Changing a nanobody against a UTRA domain-containing protein

The target is a UTRA domain-containing protein from Actinomycetes.

Target sequence: MACAARYYRPEHVEGTPITDPKPGTATPGGGFAVLTVQGLEPDHMTETIRARMPTPEEVDELELPSGEPVVVLHRTTFTVEDVPVEFARGVHAASRFAWTYSFQIPD

Starting nanobody, numbered sequentially like the target: QVQLQESGGGLVQPGGSLRLSCAASGSISDIDVMGWYRQDPGKGRELVALIIITGIIYYAGSVKGRFTISRDNAKNTVYLEMSSLKPEDTAVYYCNAITFDIKGTEHNFWGQGTQVTVSS

The predicted pose of the binder on its target:
Amino acid sequence: MACAARYYRPEHVEGTPITDPKPGTATPGGGFAVLTVQGLEPDHMTETIRARMPTPEEVDELELPSGEPVVVLHRTTFTVEDVPVEFARGVHAASRFAWTYSFQIPD
Amino acid sequence: QVQLQESGGGLVQPGGSLRLSCAASGSISDIDVMGWYRQDPGKGRELVALIIITGIIYYAGSVKGRFTISRDNAKNTVYLEMSSLKPEDTAVYYCNAITFDIKGTEHNFWGQGTQVTVSS
């Protein structure tokens, strides 16, 4: 089972606390958009994480130092019947965020 | 700003096949979601299929197994291969594209539609 999303402060980045908005997306410039079909209950989600160099607009908006990459997170939320009901995209400064997952290994 | 151009609609007999195409042009950032909707006169638009930039695909139950969506990200083009067509598939088919700007605002774009008619 996947845990709820959580913010990680690795010991290797001491004195640099990662400050995130409330739940889900964790960057100041991260985006969130909802593709919602009324009356459908969320059941599960898929997250896809990709690193790339930022666009100039992302450098300015996120106040990125030279050479810092971004992490793009795409999240799609589904009903139990696998109907997509929410799609979100976030852009995260790579030095400020970590993702941690916990789950039981299935049989 | 994104402009969508559909093509490939037409008249076909039941059991036939058609391939719809939708090319996106204009100011291009990544297009996060592309898809197809269809509409009978006087009714709302029904989702047919979606394909997400990550490769996730969804089909409506009424078309699963008969329709195939694909995209060519280099050309910003989405395709809908329709086979085993039924009179119930008769509709105007609309291409849809969803982008997000840096502030996370969703932008939806629609084509003008292409008619698909399935009749003997």

All structures here are computed rather than measured, as is every verdict on whether a change helps, harms or preserves binding.

What does Thr54His do in the nanobody's second binding loop, CDR2? It ranks about level with the starting design, which remains the parent, the best design so far. Thr54 rests against target Thr48 and His74, whereas the larger histidine meets Thr48 and Arg50. The binder shifts, gaining backbone hydrogen bonds elsewhere but losing the contact between its Ile56 and target Phe78, so gains and losses may cancel.

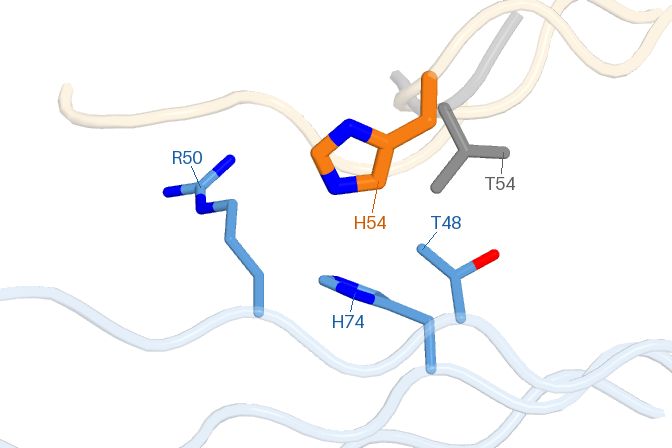
Thr54His near target Thr48, Arg50 and His74, with the old binder laid onto the new pose, the old side chain gray, the new one orange and target residues blue. Dashes in these pictures mark polar contacts in a single prediction; a bond that most other predictions lack is treated as absent in the text.

How does Phe100Asn fare in CDR3? Predicted binding is essentially unchanged, and the parent stays. Phe100 lies against target Phe87 and Arg89, while the small, polar asparagine gives up that packing and hydrogen-bonds to Arg89 through its backbone. The pose moves too. In this parent, the ring appears dispensable.

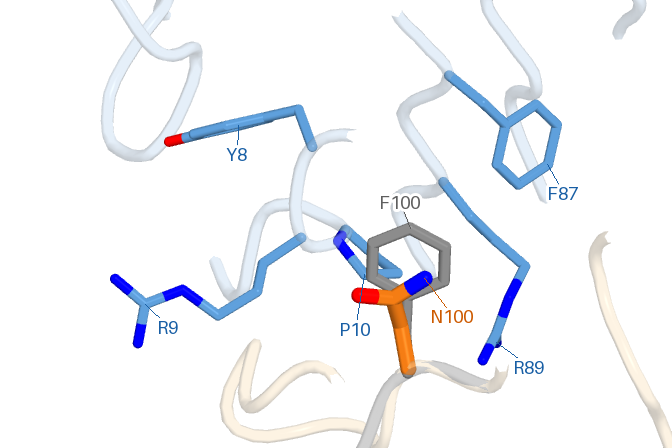
Phe100Asn overlaid in the new pose, with target Tyr8, Arg9, Pro10, Phe87 and Arg89.

What about Asp32Tyr in CDR1? It ties roughly with the parent in silico and is not kept. Asp32 hydrogen-bonds to target His74. Tyrosine instead lies against His74 and Phe87 and hydrogen-bonds to Thr76, perhaps an even trade, although the binder also adopts a different pose.

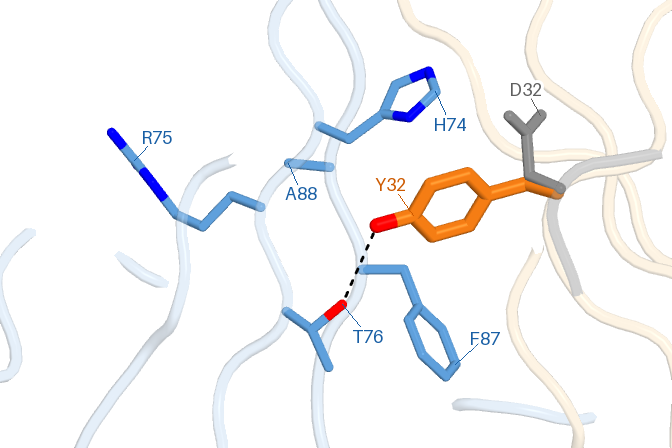
Asp32Tyr overlaid in the new pose, near target His74, Thr76 and Phe87.

What happens when Ile102Val and Glu106Ile enter CDR3 together? The pair outperforms the parent in silico, and both changes carry forward. Val102 keeps isoleucine's contacts with target Glu58 and Glu61 and adds Glu57, while binder Lys103 now reaches Glu61. Glu106 has no stable partner, but Ile106 settles against target Ala5 and Tyr7. A hydrophobic side chain plausibly suits that strand better than a charged one, though neither change is tested alone.

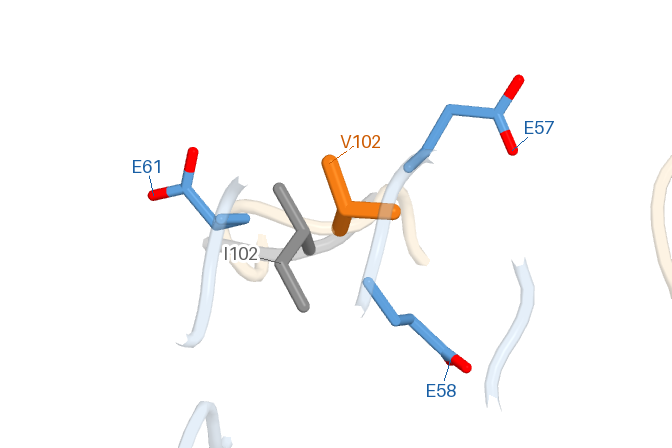
Ile102Val overlaid in the new pose, beside target Glu57, Glu58 and Glu61.

Does Thr105Lys, also in CDR3, make a difference? The ranking hardly moves, so Thr105 stays. Neither side chain makes lasting contact with the target, which probably leaves the added positive charge without a partner.

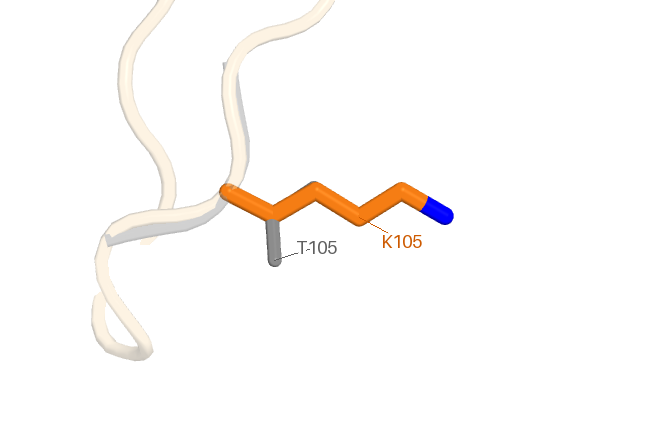
Thr105Lys, with no target residue close enough to be drawn.

What comes of shortening a CDR2 side chain with Ile52Val? This design is predicted to bind better and becomes the parent. Isoleucine touches target Thr76 and Phe87, valine only Phe87, and binder Phe100 gains a contact with target Arg6. Removing one carbon may let the surrounding interface settle more comfortably, even at the cost of a local contact.

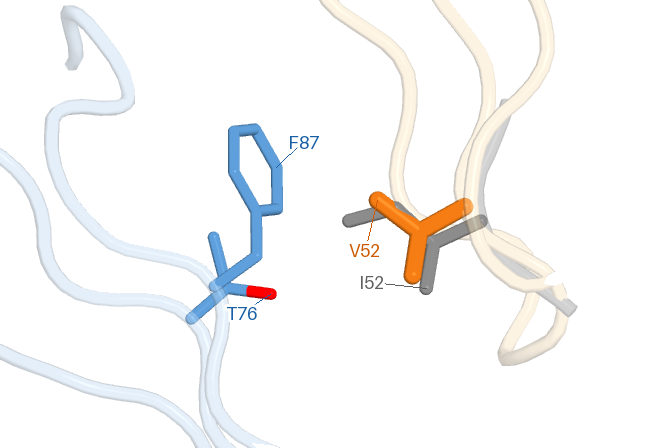
Ile52Val beside target Thr76 and Phe87.

How does CDR3 respond to Val102Asn? The design ranks far lower, and valine is retained. Val102 sits against target Glu57, Glu58 and Glu61, but asparagine only grazes these and Thr55 as the pose shifts. Although this helix is acidic, its glutamates also offer nonpolar carbon stems, which may suit valine better than a polar amide.

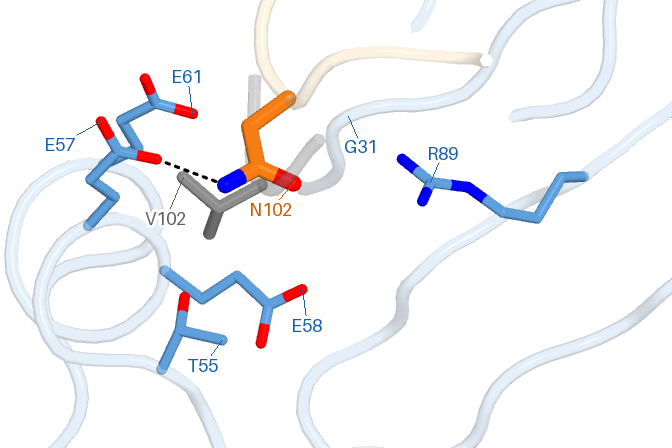
Val102Asn with target residues including Thr55, Glu57, Glu58 and Glu61.

What if the CDR3 neighbours change together, as Phe100Val and Asp101Glu? Predicted binding is much worse, and neither is kept. In this parent, Phe100 spans target Ala5, Arg6, Tyr7 and Arg89, whereas valine retains only the backbone hydrogen bond to Arg89. Binder residue 101 merely brushes the target in either form. The pose shifts, and binder Ile98 and Ile106 lose target Tyr7. The missing ring is a likely cause, but this round cannot separate the two changes.

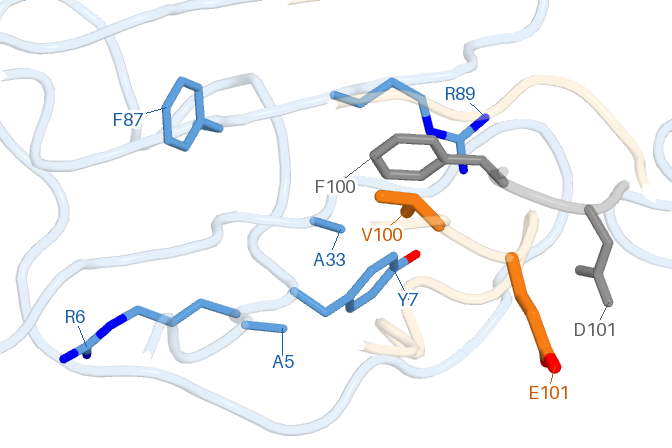
Phe100Val and Asp101Glu near target Ala5, Arg6, Tyr7, Phe87 and Arg89.

How do Val52Ile and Ile56Phe work together in CDR2? They underperform by a wide margin in silico and are dropped. Ile52 regains target Thr76, while binder Phe100 loses target Arg6, reversing the earlier exchange. Ile56 touches target Thr46 and Phe78, but phenylalanine keeps only Phe78. Undoing Ile52Val probably explains part of the fall, and a rigid ring may also fit poorly at position 56.

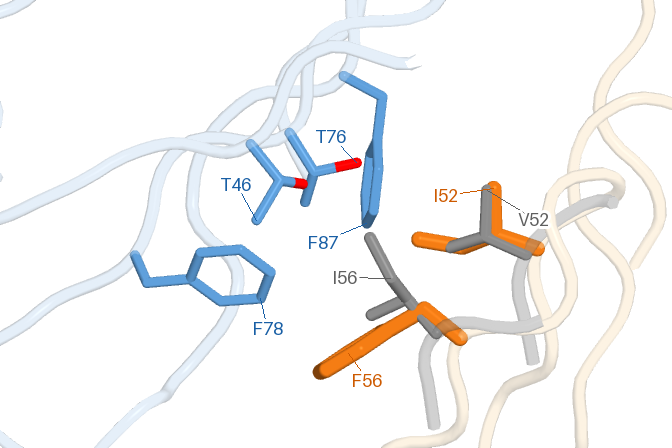
Val52Ile and Ile56Phe with target Thr46, Thr76, Phe78 and Phe87.

What is the effect of Ser29Phe in CDR1? The design is predicted to bind about as well as the parent, which stays. Neither serine nor phenylalanine engages the target consistently, so the extra hydrophobic surface seems to go unused.

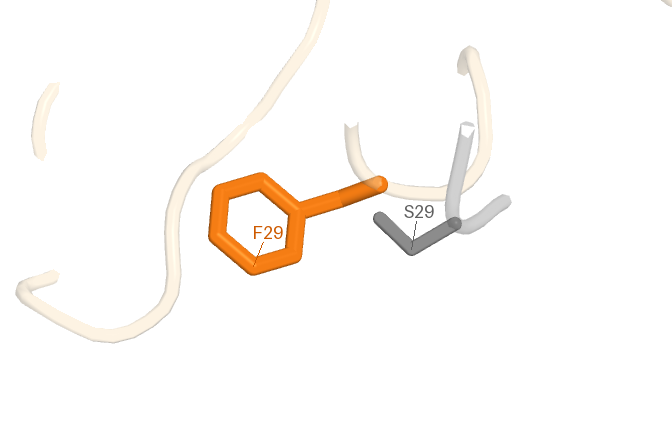
Ser29Phe, with no target residue near enough to show.

What follows when Tyr58Phe removes a hydroxyl from CDR2? The design ranks lower, so tyrosine remains. Tyr58 rests on target loop residues Val83 and Pro84, and phenylalanine touches both plus Asp82. However, the binder shifts and its Ile106 loses target Ala5. The local contacts do not explain the preference for the hydroxyl, so the cost may lie in that movement.

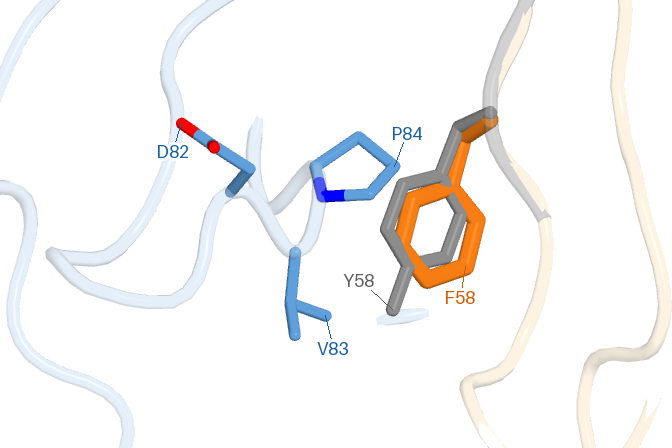
Tyr58Phe overlaid in the new pose, beside target Asp82, Val83 and Pro84.

Where does Leu50Ile in CDR2, paired with Phe100Glu in CDR3, leave the design? It ranks far below the parent and is set aside. In the parent, Leu50 touches target Phe87, and Phe100 covers target Ala5, Arg6, Tyr7 and Arg89. The variant cannot be placed reliably on the target, so its contacts are unknown. Burying a charge in place of a ring could be costly even near arginines, but Leu50Ile may contribute too.

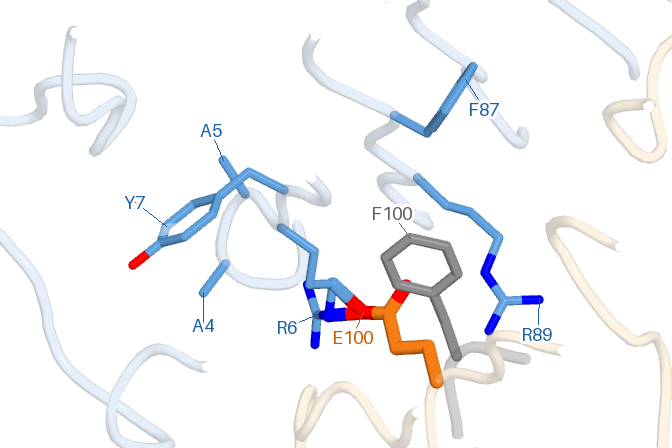
Phe100Glu with target residues including Ala5, Arg6, Tyr7 and Arg89.

How does Phe100Tyr fare on its own? It is predicted to bind worse, and the parent stands. Tyrosine keeps target Ala5 and Arg89 and hydrogen-bonds to the backbone of Phe87, but loses Arg6, Tyr7 and the backbone bond to Arg89. The pose shifts, suggesting that accommodating the hydroxyl draws the ring away from useful packing.

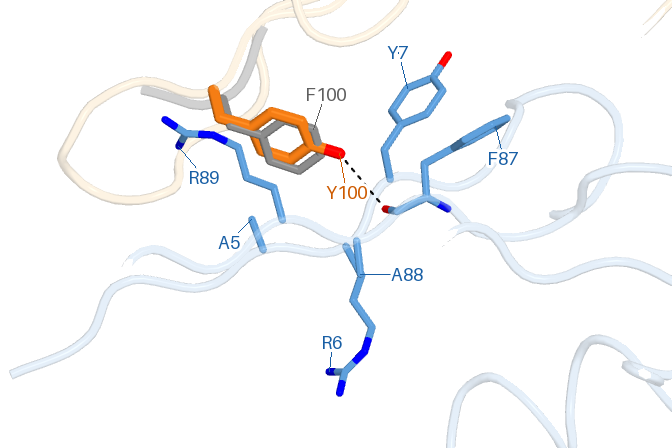
Phe100Tyr near target Ala5, Arg6, Tyr7, Phe87 and Arg89.

What does Phe100Leu do at the same CDR3 position? It underperforms in silico and is not kept. Leucine preserves the packing and backbone bond with target Arg89, but trades target Ala5, Arg6 and Tyr7 for Phe32. In the shifted pose, binder Asp30 gains a salt bridge to target Arg52, while binder Asp32 and Leu50 lose target His74 and Phe87, respectively. Hydrophobicity alone seems unable to replace the flat ring.

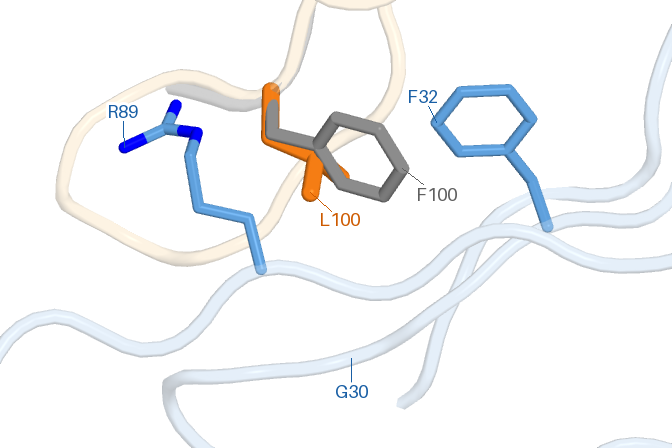
Phe100Leu overlaid in the new pose, with target Gly30, Phe32 and Arg89.

What happens when Asp32Tyr returns in CDR1, now with Lys103Ile in CDR3? The pair ranks lower, and neither carries forward. In this parent, Asp32 both hydrogen-bonds to target His74 and forms a salt bridge with Arg89. Tyrosine replaces these with packing against His74, Phe87 and Arg89 and a hydrogen bond to the backbone of Ala88. Binder residue 103 touches target Glu61 either way, but binder Phe100 loses target Arg6 and Tyr7. The salt bridge, absent when tyrosine is first tried, could explain the different outcome, although Lys103Ile also removes a positive charge beside a glutamate.

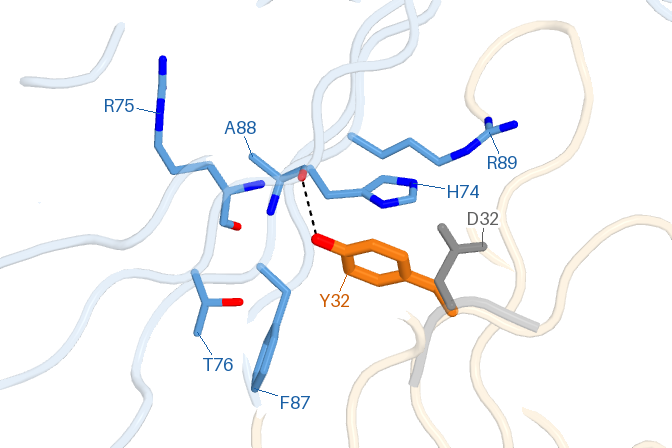
Asp32Tyr near target His74, Phe87, Ala88 and Arg89.

What does one extra carbon do in CDR1, with Val33Ile? The design ranks higher and becomes the parent. Valine touches target Phe87, while isoleucine reaches both Phe87 and Tyr7. Bridging these two aromatic residues apparently outweighs the loss of the backbone hydrogen bond from binder Phe100 to target Arg89.

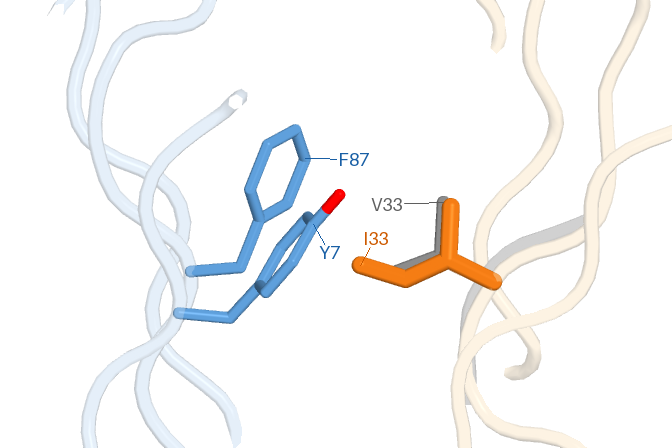
Val33Ile beside target Tyr7 and Phe87.

How does the neighbouring change Asp32Phe turn out? It is predicted to bind much worse, so aspartate stays. The ring lies against target His74, Phe87 and Arg89 but cannot supply aspartate's hydrogen bond or salt bridge. The binder shifts, separating its Ile33 from target Tyr7, and its framework residues Tyr37 and Leu47 from target Glu11 and Arg9. Lost polar pairing and added bulk may both matter.

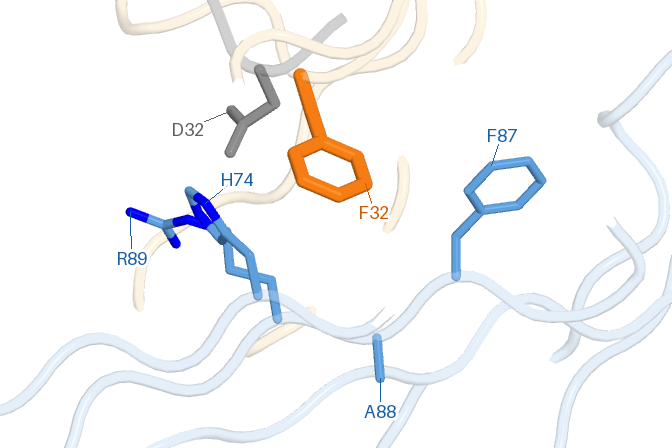
Asp32Phe with target His74, Phe87, Ala88 and Arg89.

The best design overall carries Val33Ile, Ile52Val, Ile102Val and Glu106Ile. It is predicted to bind far better than the starting nanobody, with moderate confidence in the modelled interface.

Final sequence: QVQLQESGGGLVQPGGSLRLSCAASGSISDIDIMGWYRQDPGKGRELVALIVITGIIYYAGSVKGRFTISRDNAKNTVYLEMSSLKPEDTAVYYCNAITFDVKGTIHNFWGQGTQVTVSS

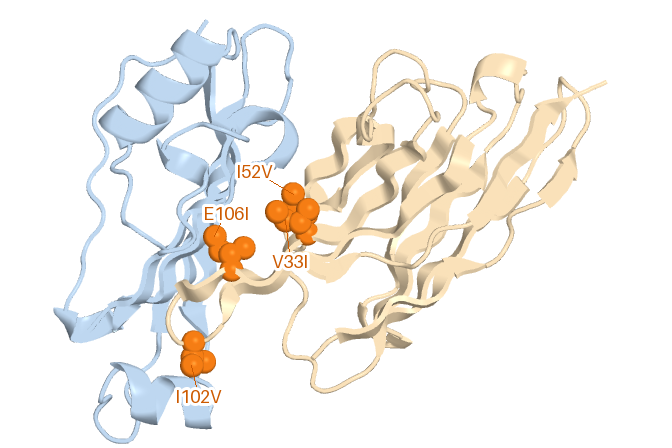
The whole final complex, with the target pale blue, the binder pale orange and side chains that differ from the start shown as orange spheres.

Against this target, the predictions favor closely fitted hydrophobic side chains over the strands bearing Ala5, Tyr7 and Phe87. On the binder, that means isoleucine at 33, the smaller valine at 52 and phenylalanine at 100, which seems replaceable at the start but outranks tyrosine and leucine in the improved interface. Val102 and Ile106 are favored as a pair, the first against the target's acidic helix and the second against target Ala5, Arg6 and Tyr7.

Around this core, the predictions favor keeping binder Asp32 paired with target His74 and Arg89, binder Tyr58 on the target loop from Asp82 to Pro84, and probably binder Ile56 against target Thr46 and Phe78. They argue against asparagine at binder position 102, phenylalanine at 32 or 58, and replacing the ring at 100 once it reaches target Tyr7. The changes tried at binder positions 29 and 105, which lack steady contact with the target, bring no predicted benefit.